Scientist: A glutamate sits on a target helix, a negative charge in a largely nonpolar patch. The target is FabZ, from Flavobacteriales, and the design facing that patch is a 64-residue minibinder.

Target sequence: MEITLPNSDQSFVGSLIPQKAPFVMVGEVSEYSENHVISGFTIKEDNLFVHEGIFQASGLIEHQAQTVALHTGYKYFLLGKESPTGYIGAIKSFEADALPKLGDQLVTEATILNEMLGVTLVEIITKINDTVIAKSQMKTVVK

Starting binder: NKNKPKITEAQAIAPLKFFKLRFDQVKSKWEKAGMTKDQEASIEDREAFFETIKESLKEILKNQ

Co-folded model of the target and the binder:
Amino acid sequence: MEITLPNSDQSFVGSLIPQKAPFVMVGEVSEYSENHVISGFTIKEDNLFVHEGIFQASGLIEHQAQTVALHTGYKYFLLGKESPTGYIGAIKSFEADALPKLGDQLVTEATILNEMLGVTLVEIITKINDTVIAKSQMKTVVK
Amino acid sequence: NKNKPKITEAQAIAPLKFFKLRFDQVKSKWEKAGMTKDQEASIEDREAFFETIKESLKEILKNQ
């Protein structure tokens, strides 16, 4: 079976990141290139980070971090190699104009700004209906 | 818009206790069923990440 993007097959998307259910906070990989990835995610009531109908800031950060992980996972999938273990070393900045609500469909774009000695600086932007609702910068580290 | 609101402590820090509660419920369920090695690693990884989120958000809120 050939893999094409956009791809929202949960088995495939889940295979690109280290998190397992119920900790998975990405539902689709939409675009991929050398320094860029776009993910999709729908906020559902049973989501671990939903409280009183609102997807909490910690969940949004997790979603953005997992979008960065999708880039690494997809890169190594294309190489036919096992993805290295990575983690978020620092959240350099995080701003949210609003928190997502039940049913919202997140579109999140991660852009690699710099990569040096196993450390990657990434800018992440999350939109709902084409409106930016959150931005962050994160440093990721490969173990 | 230069005046768009930033997240508040109530939006960032206080809700972490509800996530921790739900996390502990998942952990308890897995312990009762017998954790796999992958589940054990996932629990350890998520505990470390929660501390990273908490510390980073505290620093961000302090500096805004």

How do the two meet?

Colleague: The binder brings two helices and an N-terminal loop to the site, and its Arg46 pairs with that glutamate, target Glu62. All the structures and binding outcomes here are computed predictions, not measurements. Each mutant is compared with the incumbent, the best design so far.

Scientist: What does A12Y, in the binder's first helix, do?

Colleague: Predicted binding is about unchanged. Alanine only grazes target Ala57, while tyrosine rests against both that residue and target Phe94. There is room for the ring, but the added contact brings no clear benefit, so the starting design remains the incumbent.

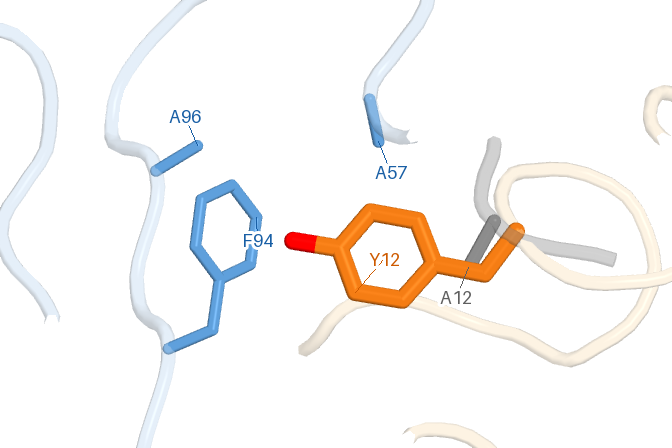
A12Y is shown with the old side chain in gray, the new one in orange, and target Ala57, Phe94 and Ala96 in blue. Throughout, dashed lines are the polar contacts of just the one model drawn; the description keeps to bonds found in a majority of the models.

Scientist: And S56W, in the second helix?

Colleague: Predicted affinity falls, so serine stays. It lies against Ile91 on a target strand, whereas the tryptophan mutant cannot be placed reliably. Perhaps the space beside that strand is too tight for an indole ring.

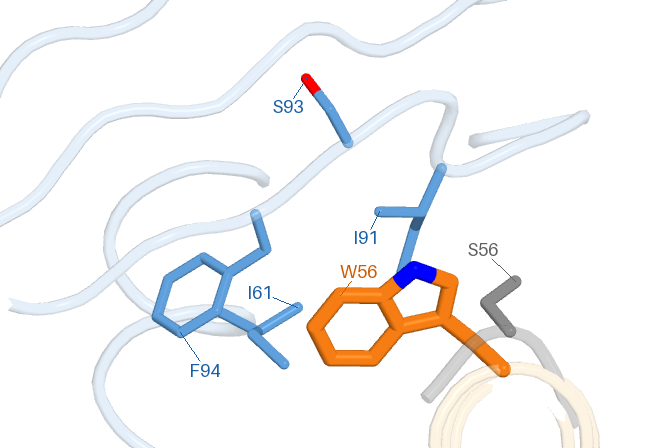
S56W is shown with target Ile61, Ile91, Ser93 and Phe94.

Scientist: How does R22L fare in the first helix?

Colleague: It reduces predicted binding and is dropped. Binder Arg22 hydrogen-bonds to the backbone of target Asn47, Leu48 and Val50, and also leans on that leucine. The mutant's position is uncertain, but a leucine side chain cannot donate hydrogen bonds, which plausibly makes it a poorer partner for this loop.

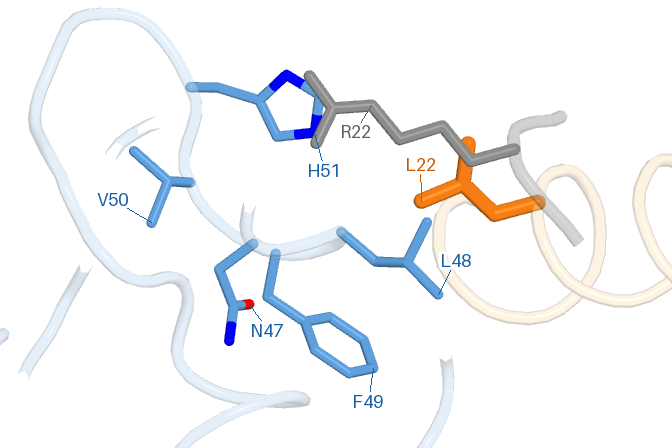
R22L appears beside target Asn47, Leu48, Phe49, Val50 and His51.

Scientist: What about L57K, in the second helix?

Colleague: Predicted affinity falls, and leucine is kept. It meets target Ile61, while the lysine mutant has no dependable modelled arrangement. A charged amine is costly to pull out of water, so it may be unwelcome near this nonpolar surface.

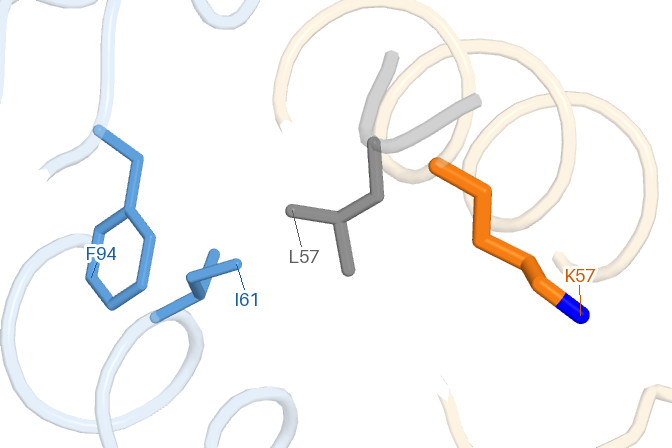
The L57K mutant is laid onto the earlier design's pose, with target Ile61 and Phe94.

Scientist: Does I7L, in the binder's loop, change anything?

Colleague: Predicted binding stays about level, and the incumbent stands. Isoleucine touches target Phe94 and Ala96, whereas leucine finds no lasting partner. Those loop contacts seem dispensable in this design.

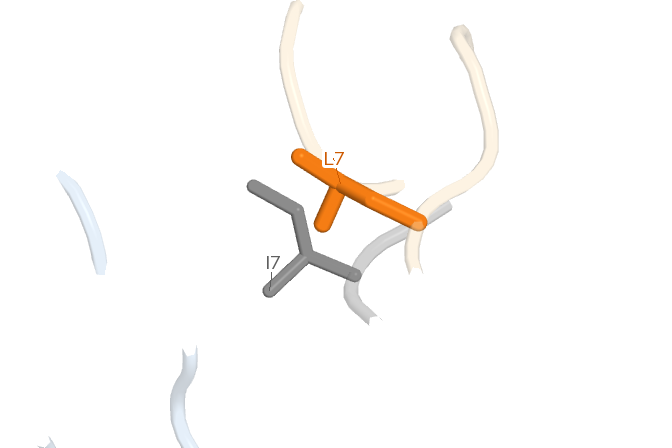
I7L is shown with the old binder laid onto the new pose and no target residue near enough to draw.

Scientist: What happens with L16F, in the first helix?

Colleague: There is no real change in predicted affinity. Phenylalanine turns leucine's faint touch on target Ser58 into fuller contact. Binder Phe19 also gains target Gln56 and Ser58, and binder Phe50 reaches target Phe49. More contact need not mean a better design, and the mutation is not kept.

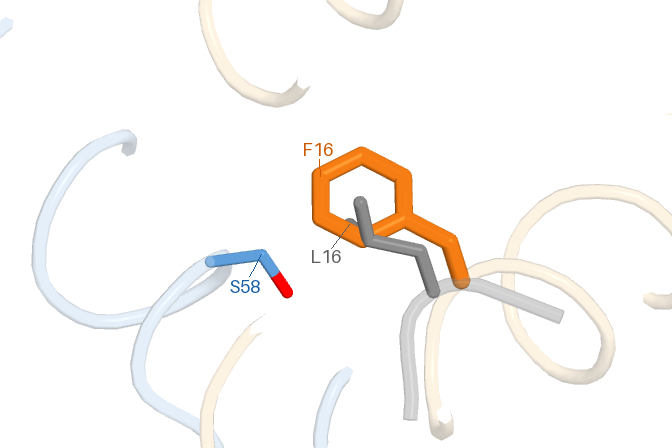
L16F is shown next to target Ser58.

Scientist: And S42P, in the second helix?

Colleague: Predicted binding is greatly reduced, so the incumbent holds. Serine only brushes target Phe23, leaving little direct contact to lose, and the mutant cannot be positioned with confidence. Proline restricts the backbone and lacks an amide hydrogen, so a disturbed helix is a reasonable guess.

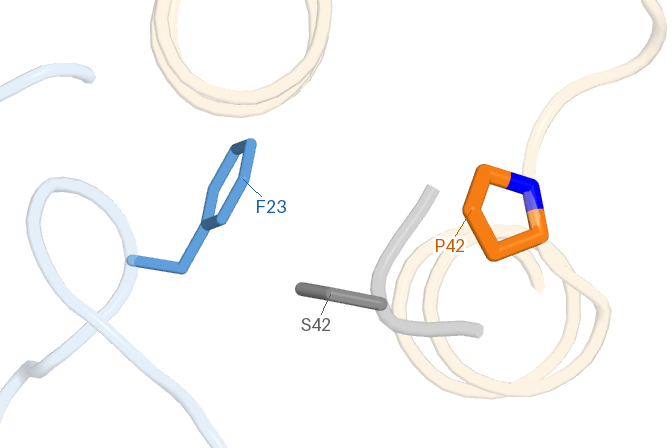
The S42P mutant is laid onto the earlier design's pose, beside target Phe23.

Scientist: Back at binder position 57, what does L57Y do?

Colleague: It leaves predicted binding essentially unchanged and is not adopted. Tyrosine gives up leucine's contact with target Ile61 and settles on nothing else. That suggests lysine's problem here is its charge, more than the loss of leucine's packing.

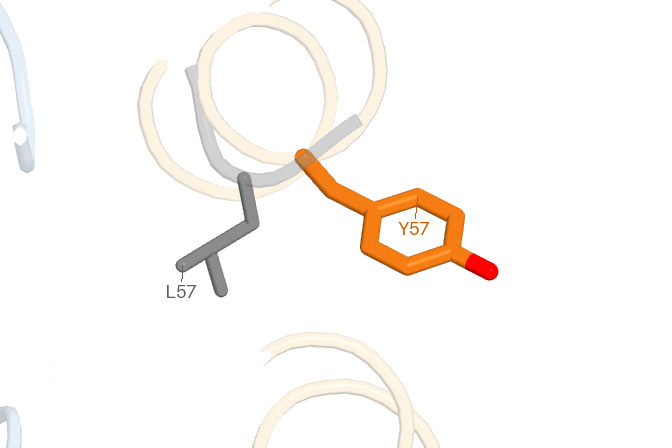
L57Y is shown with the old binder laid onto the new pose and no target residue within drawing range.

Scientist: How about F18T, in the first helix?

Colleague: Predicted affinity is much the same, so phenylalanine stays. Both side chains touch target His51. Elsewhere, binder Lys4 gains target Glu95, and binder Ser42 meets target Lys20 and hydrogen-bonds to its backbone. Either the ring matters little here or those gains offset its removal.

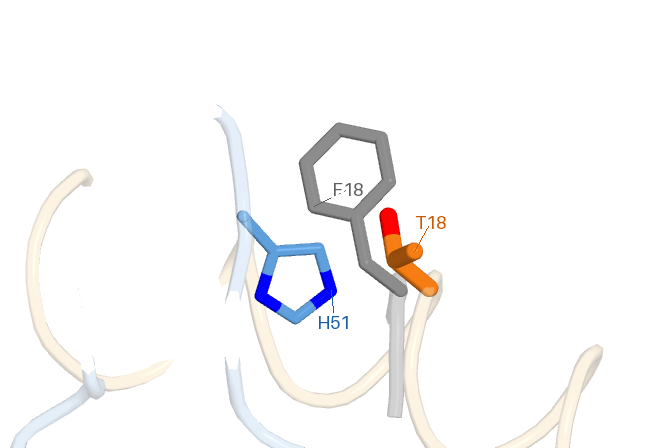
F18T is shown beside target His51.

Scientist: What does I7M do in the loop?

Colleague: Predicted affinity rises sharply, and this mutant becomes the incumbent. Methionine only skims target Phe94, where isoleucine lies against both Phe94 and Ala96. The gains are in the first helix: binder Pro15 meets target Ala57, and binder Phe19 meets target Ser58 and Glu62. A flexible, unbranched side chain may let that helix seat better. Merely shedding loop contacts is not enough, since leucine does that too, and the local contacts don't explain so large an effect.

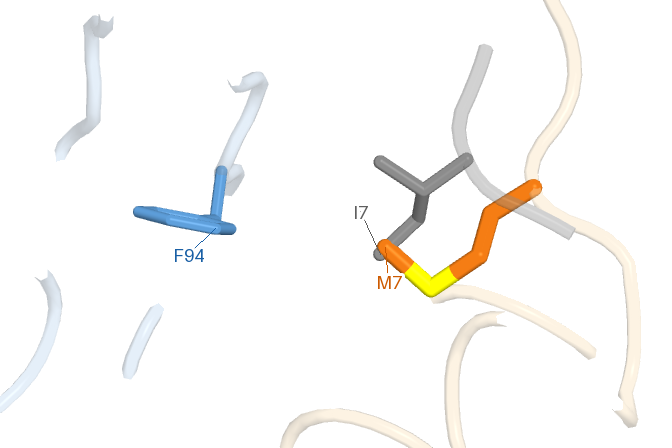
I7M is shown near target Phe94, with the old binder laid onto the new pose.

Scientist: With Met7 in the binder, what comes of R46K in the second helix?

Colleague: A large fall in predicted affinity, so arginine stays. It lies along target Gln19 and Phe23 and forms a salt bridge with target Glu62. Lysine keeps the bridge and the Phe23 contact but misses Gln19, and binder Phe19 loses target Ser58 and Glu62. Charge alone seems insufficient; arginine's reach and broad, flat tip may support the surrounding fit.

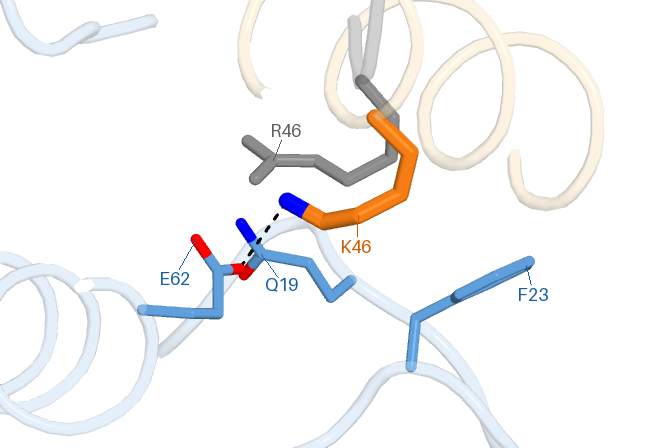
R46K is shown with target Gln19, Phe23 and Glu62.

Scientist: And R46A at the same position?

Colleague: Predicted binding is strongly reduced, and the mutant is set aside. Alanine retains only target Phe23, with no salt bridge. The binder shifts: its Pro15 trades target Ala57 for Gln56, and its Phe18 leaves target Phe49 and Gln56. New contacts with target Asn47 and Leu48 apparently cannot replace what arginine supplies.

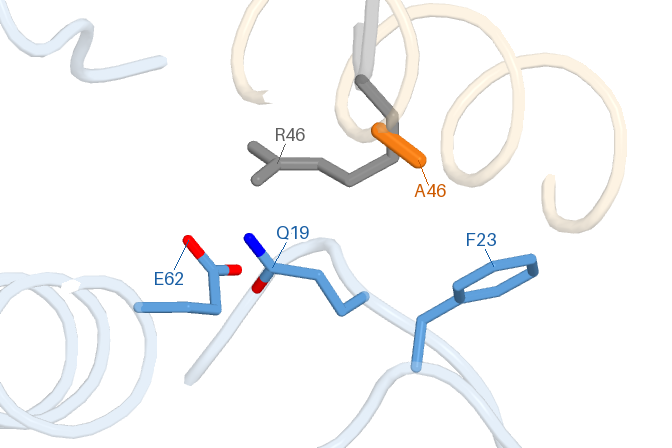
R46A is shown with target Gln19, Phe23 and Glu62.

Scientist: What about F49R, in the binder's second helix?

Colleague: Predicted affinity falls steeply, and the incumbent stands. Binder Phe49 nestles among target Ile61, Glu62, Ala65 and Ile88. Arginine keeps Ile88 and forms a salt bridge with Glu62, but loses Ile61 and Ala65. The binder shifts, its Pro15 and Phe18 losing the same partners as with R46A. This mostly nonpolar spot appears to value a ring above another charge pair.

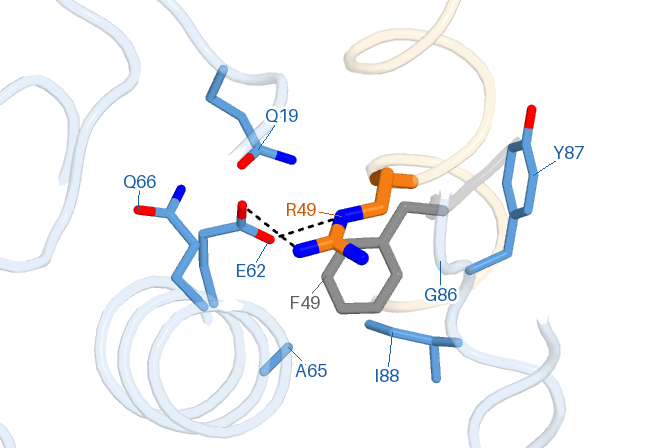
F49R appears among target residues including Glu62, Ala65, Gln66 and Ile88.

Scientist: How do F18L and I53L do together, one in each helix?

Colleague: Predicted binding is reduced, and neither is kept. Binder Leu18 holds target Phe49 and Gln56 but loses the ring's contact with target His51. Binder Leu53 touches target Ile61 just as isoleucine does, yet binder Phe49 loses its own hold on Ile61. Either mutation could be responsible, and the neutral F18T result, from an earlier incumbent, doesn't settle it.

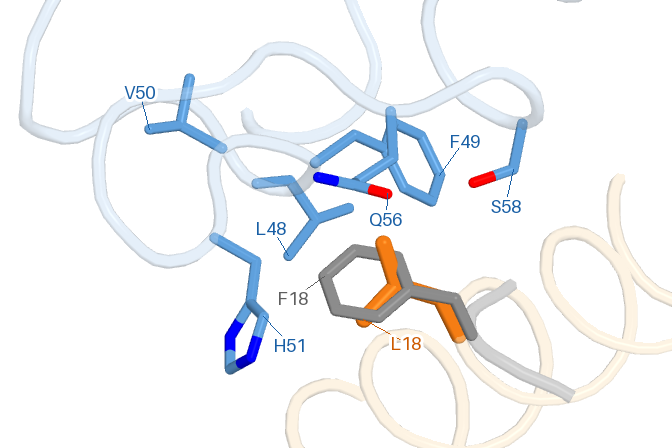
F18L is shown with target residues including Phe49, His51 and Gln56.

Scientist: And V26Y, in the first helix?

Colleague: It greatly reduces predicted binding, so valine remains. Valine fits against target Pro22, Phe23 and Leu48, and tyrosine loses Phe23. The binder moves, separating its Pro15 from target Ala57 and its Phe18 from target Phe49 and Gln56. The ring is probably too bulky for a space that suits valine.

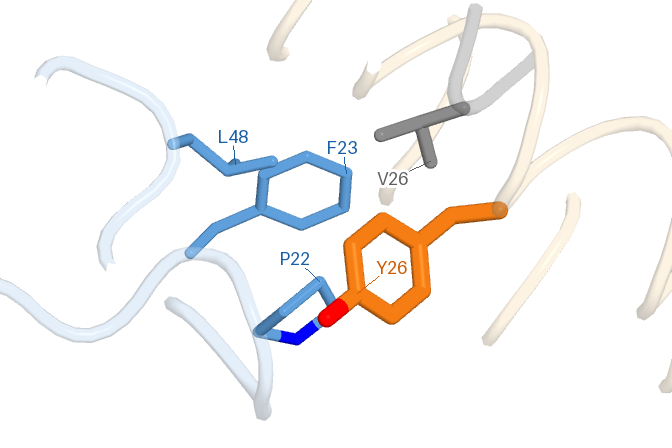
V26Y is shown with target Pro22, Phe23 and Leu48.

Scientist: What does S42I do in the second helix?

Colleague: Predicted binding is improved, and Ile42 joins Met7 in the incumbent. Serine by now only grazes target Lys20, while isoleucine rests on target Lys20 and Phe23. The backbone of binder Phe19 also gains a hydrogen bond to target Ser58. In exchange, binder Phe23 and Trp30 lose target Phe23, and binder Arg46 loses target Gln19, so that contact seems not to be arginine's essential role. Isoleucine likely adds useful nonpolar surface without proline's backbone constraint.

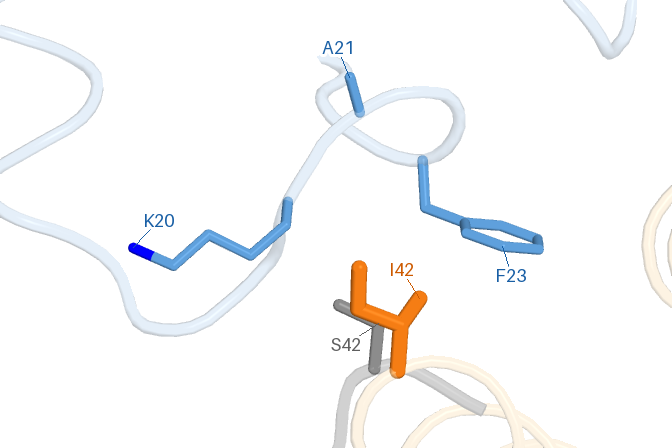
S42I is shown with target Lys20, Ala21 and Phe23.

Scientist: What happens with P15I and F19Y together, both in the first helix?

Colleague: Predicted affinity rises, and both are carried forward. Binder Ile15 keeps proline's contact with target Ala57 and extends to target Ile61 and Phe94. Binder Tyr19 keeps the ring's contacts with target Phe49, Ser58 and Glu62, and adds a hydrogen bond to that glutamate. Both positions retain their backbone hydrogen bonds to target Ser58. Fuller nonpolar packing and a hydroxyl meeting a carboxylate are each plausible gains, but neither mutation appears alone, so the credit cannot be divided.

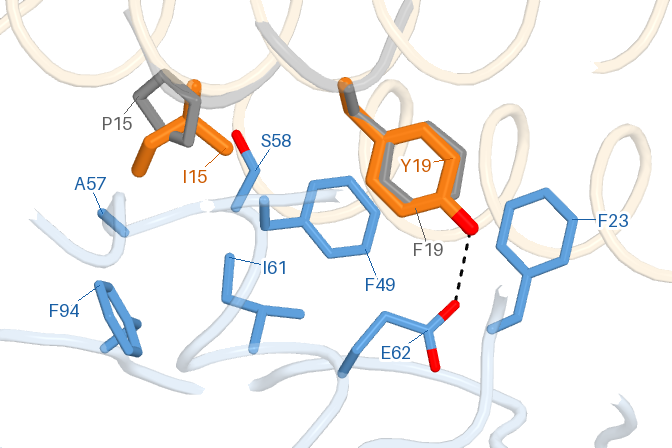
P15I and F19Y are shown with target Phe23, Phe49, Ala57, Ser58, Ile61, Glu62 and Phe94.

Scientist: Which design is best overall?

Colleague: The one carrying I7M, P15I, F19Y and S42I. Its predicted binding is greatly improved over the start, and its interface is modelled with confidence.

Final binder: NKNKPKMTEAQAIAILKFYKLRFDQVKSKWEKAGMTKDQEAIIEDREAFFETIKESLKEILKNQ

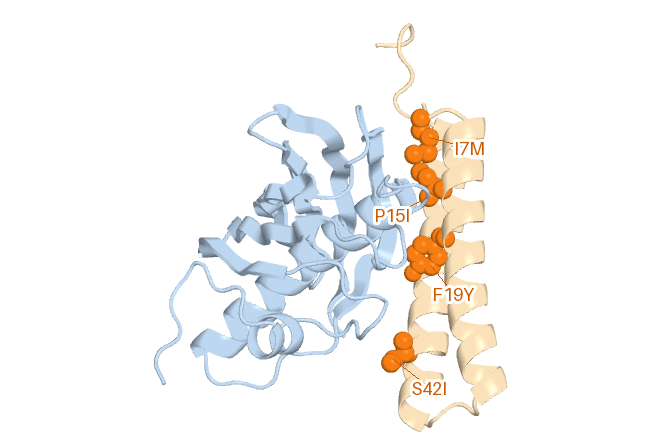
The final complex has the target in pale blue and the binder in pale orange, with side chains that differ from the start as orange spheres.

Scientist: So what does this target want from a binder?

Colleague: Around target Glu62, the predictions favor binder Arg46 for the salt bridge and binder Phe49 to cover the neighboring nonpolar surface. They also favor binder Ile15 and Tyr19 as a pair, one reaching target Ile61 and Phe94, the other hydrogen-bonding to the glutamate.

Along the target's loops, they favor binder Arg22 as a donor to the backbone, a compact valine at 26, and isoleucine at 42. Serine at binder position 56 suits the strand, where in the final design it hydrogen-bonds to the backbone of target Ile91. Methionine is preferred at binder position 7, possibly for indirect reasons.

Scientist: And what should a binder avoid?

Colleague: The predictions disfavor large rings at binder positions 26 and 56, positive charge at 49 and 57, proline at 42, leucine at 22, and the F18L and I53L pair. Even lysine is a poor substitute for binder Arg46. Added aromatic contact at binder positions 12 and 16 is tolerated without clear reward, so the predictions favor matching each side chain's shape and chemistry to its spot over simply covering more surface.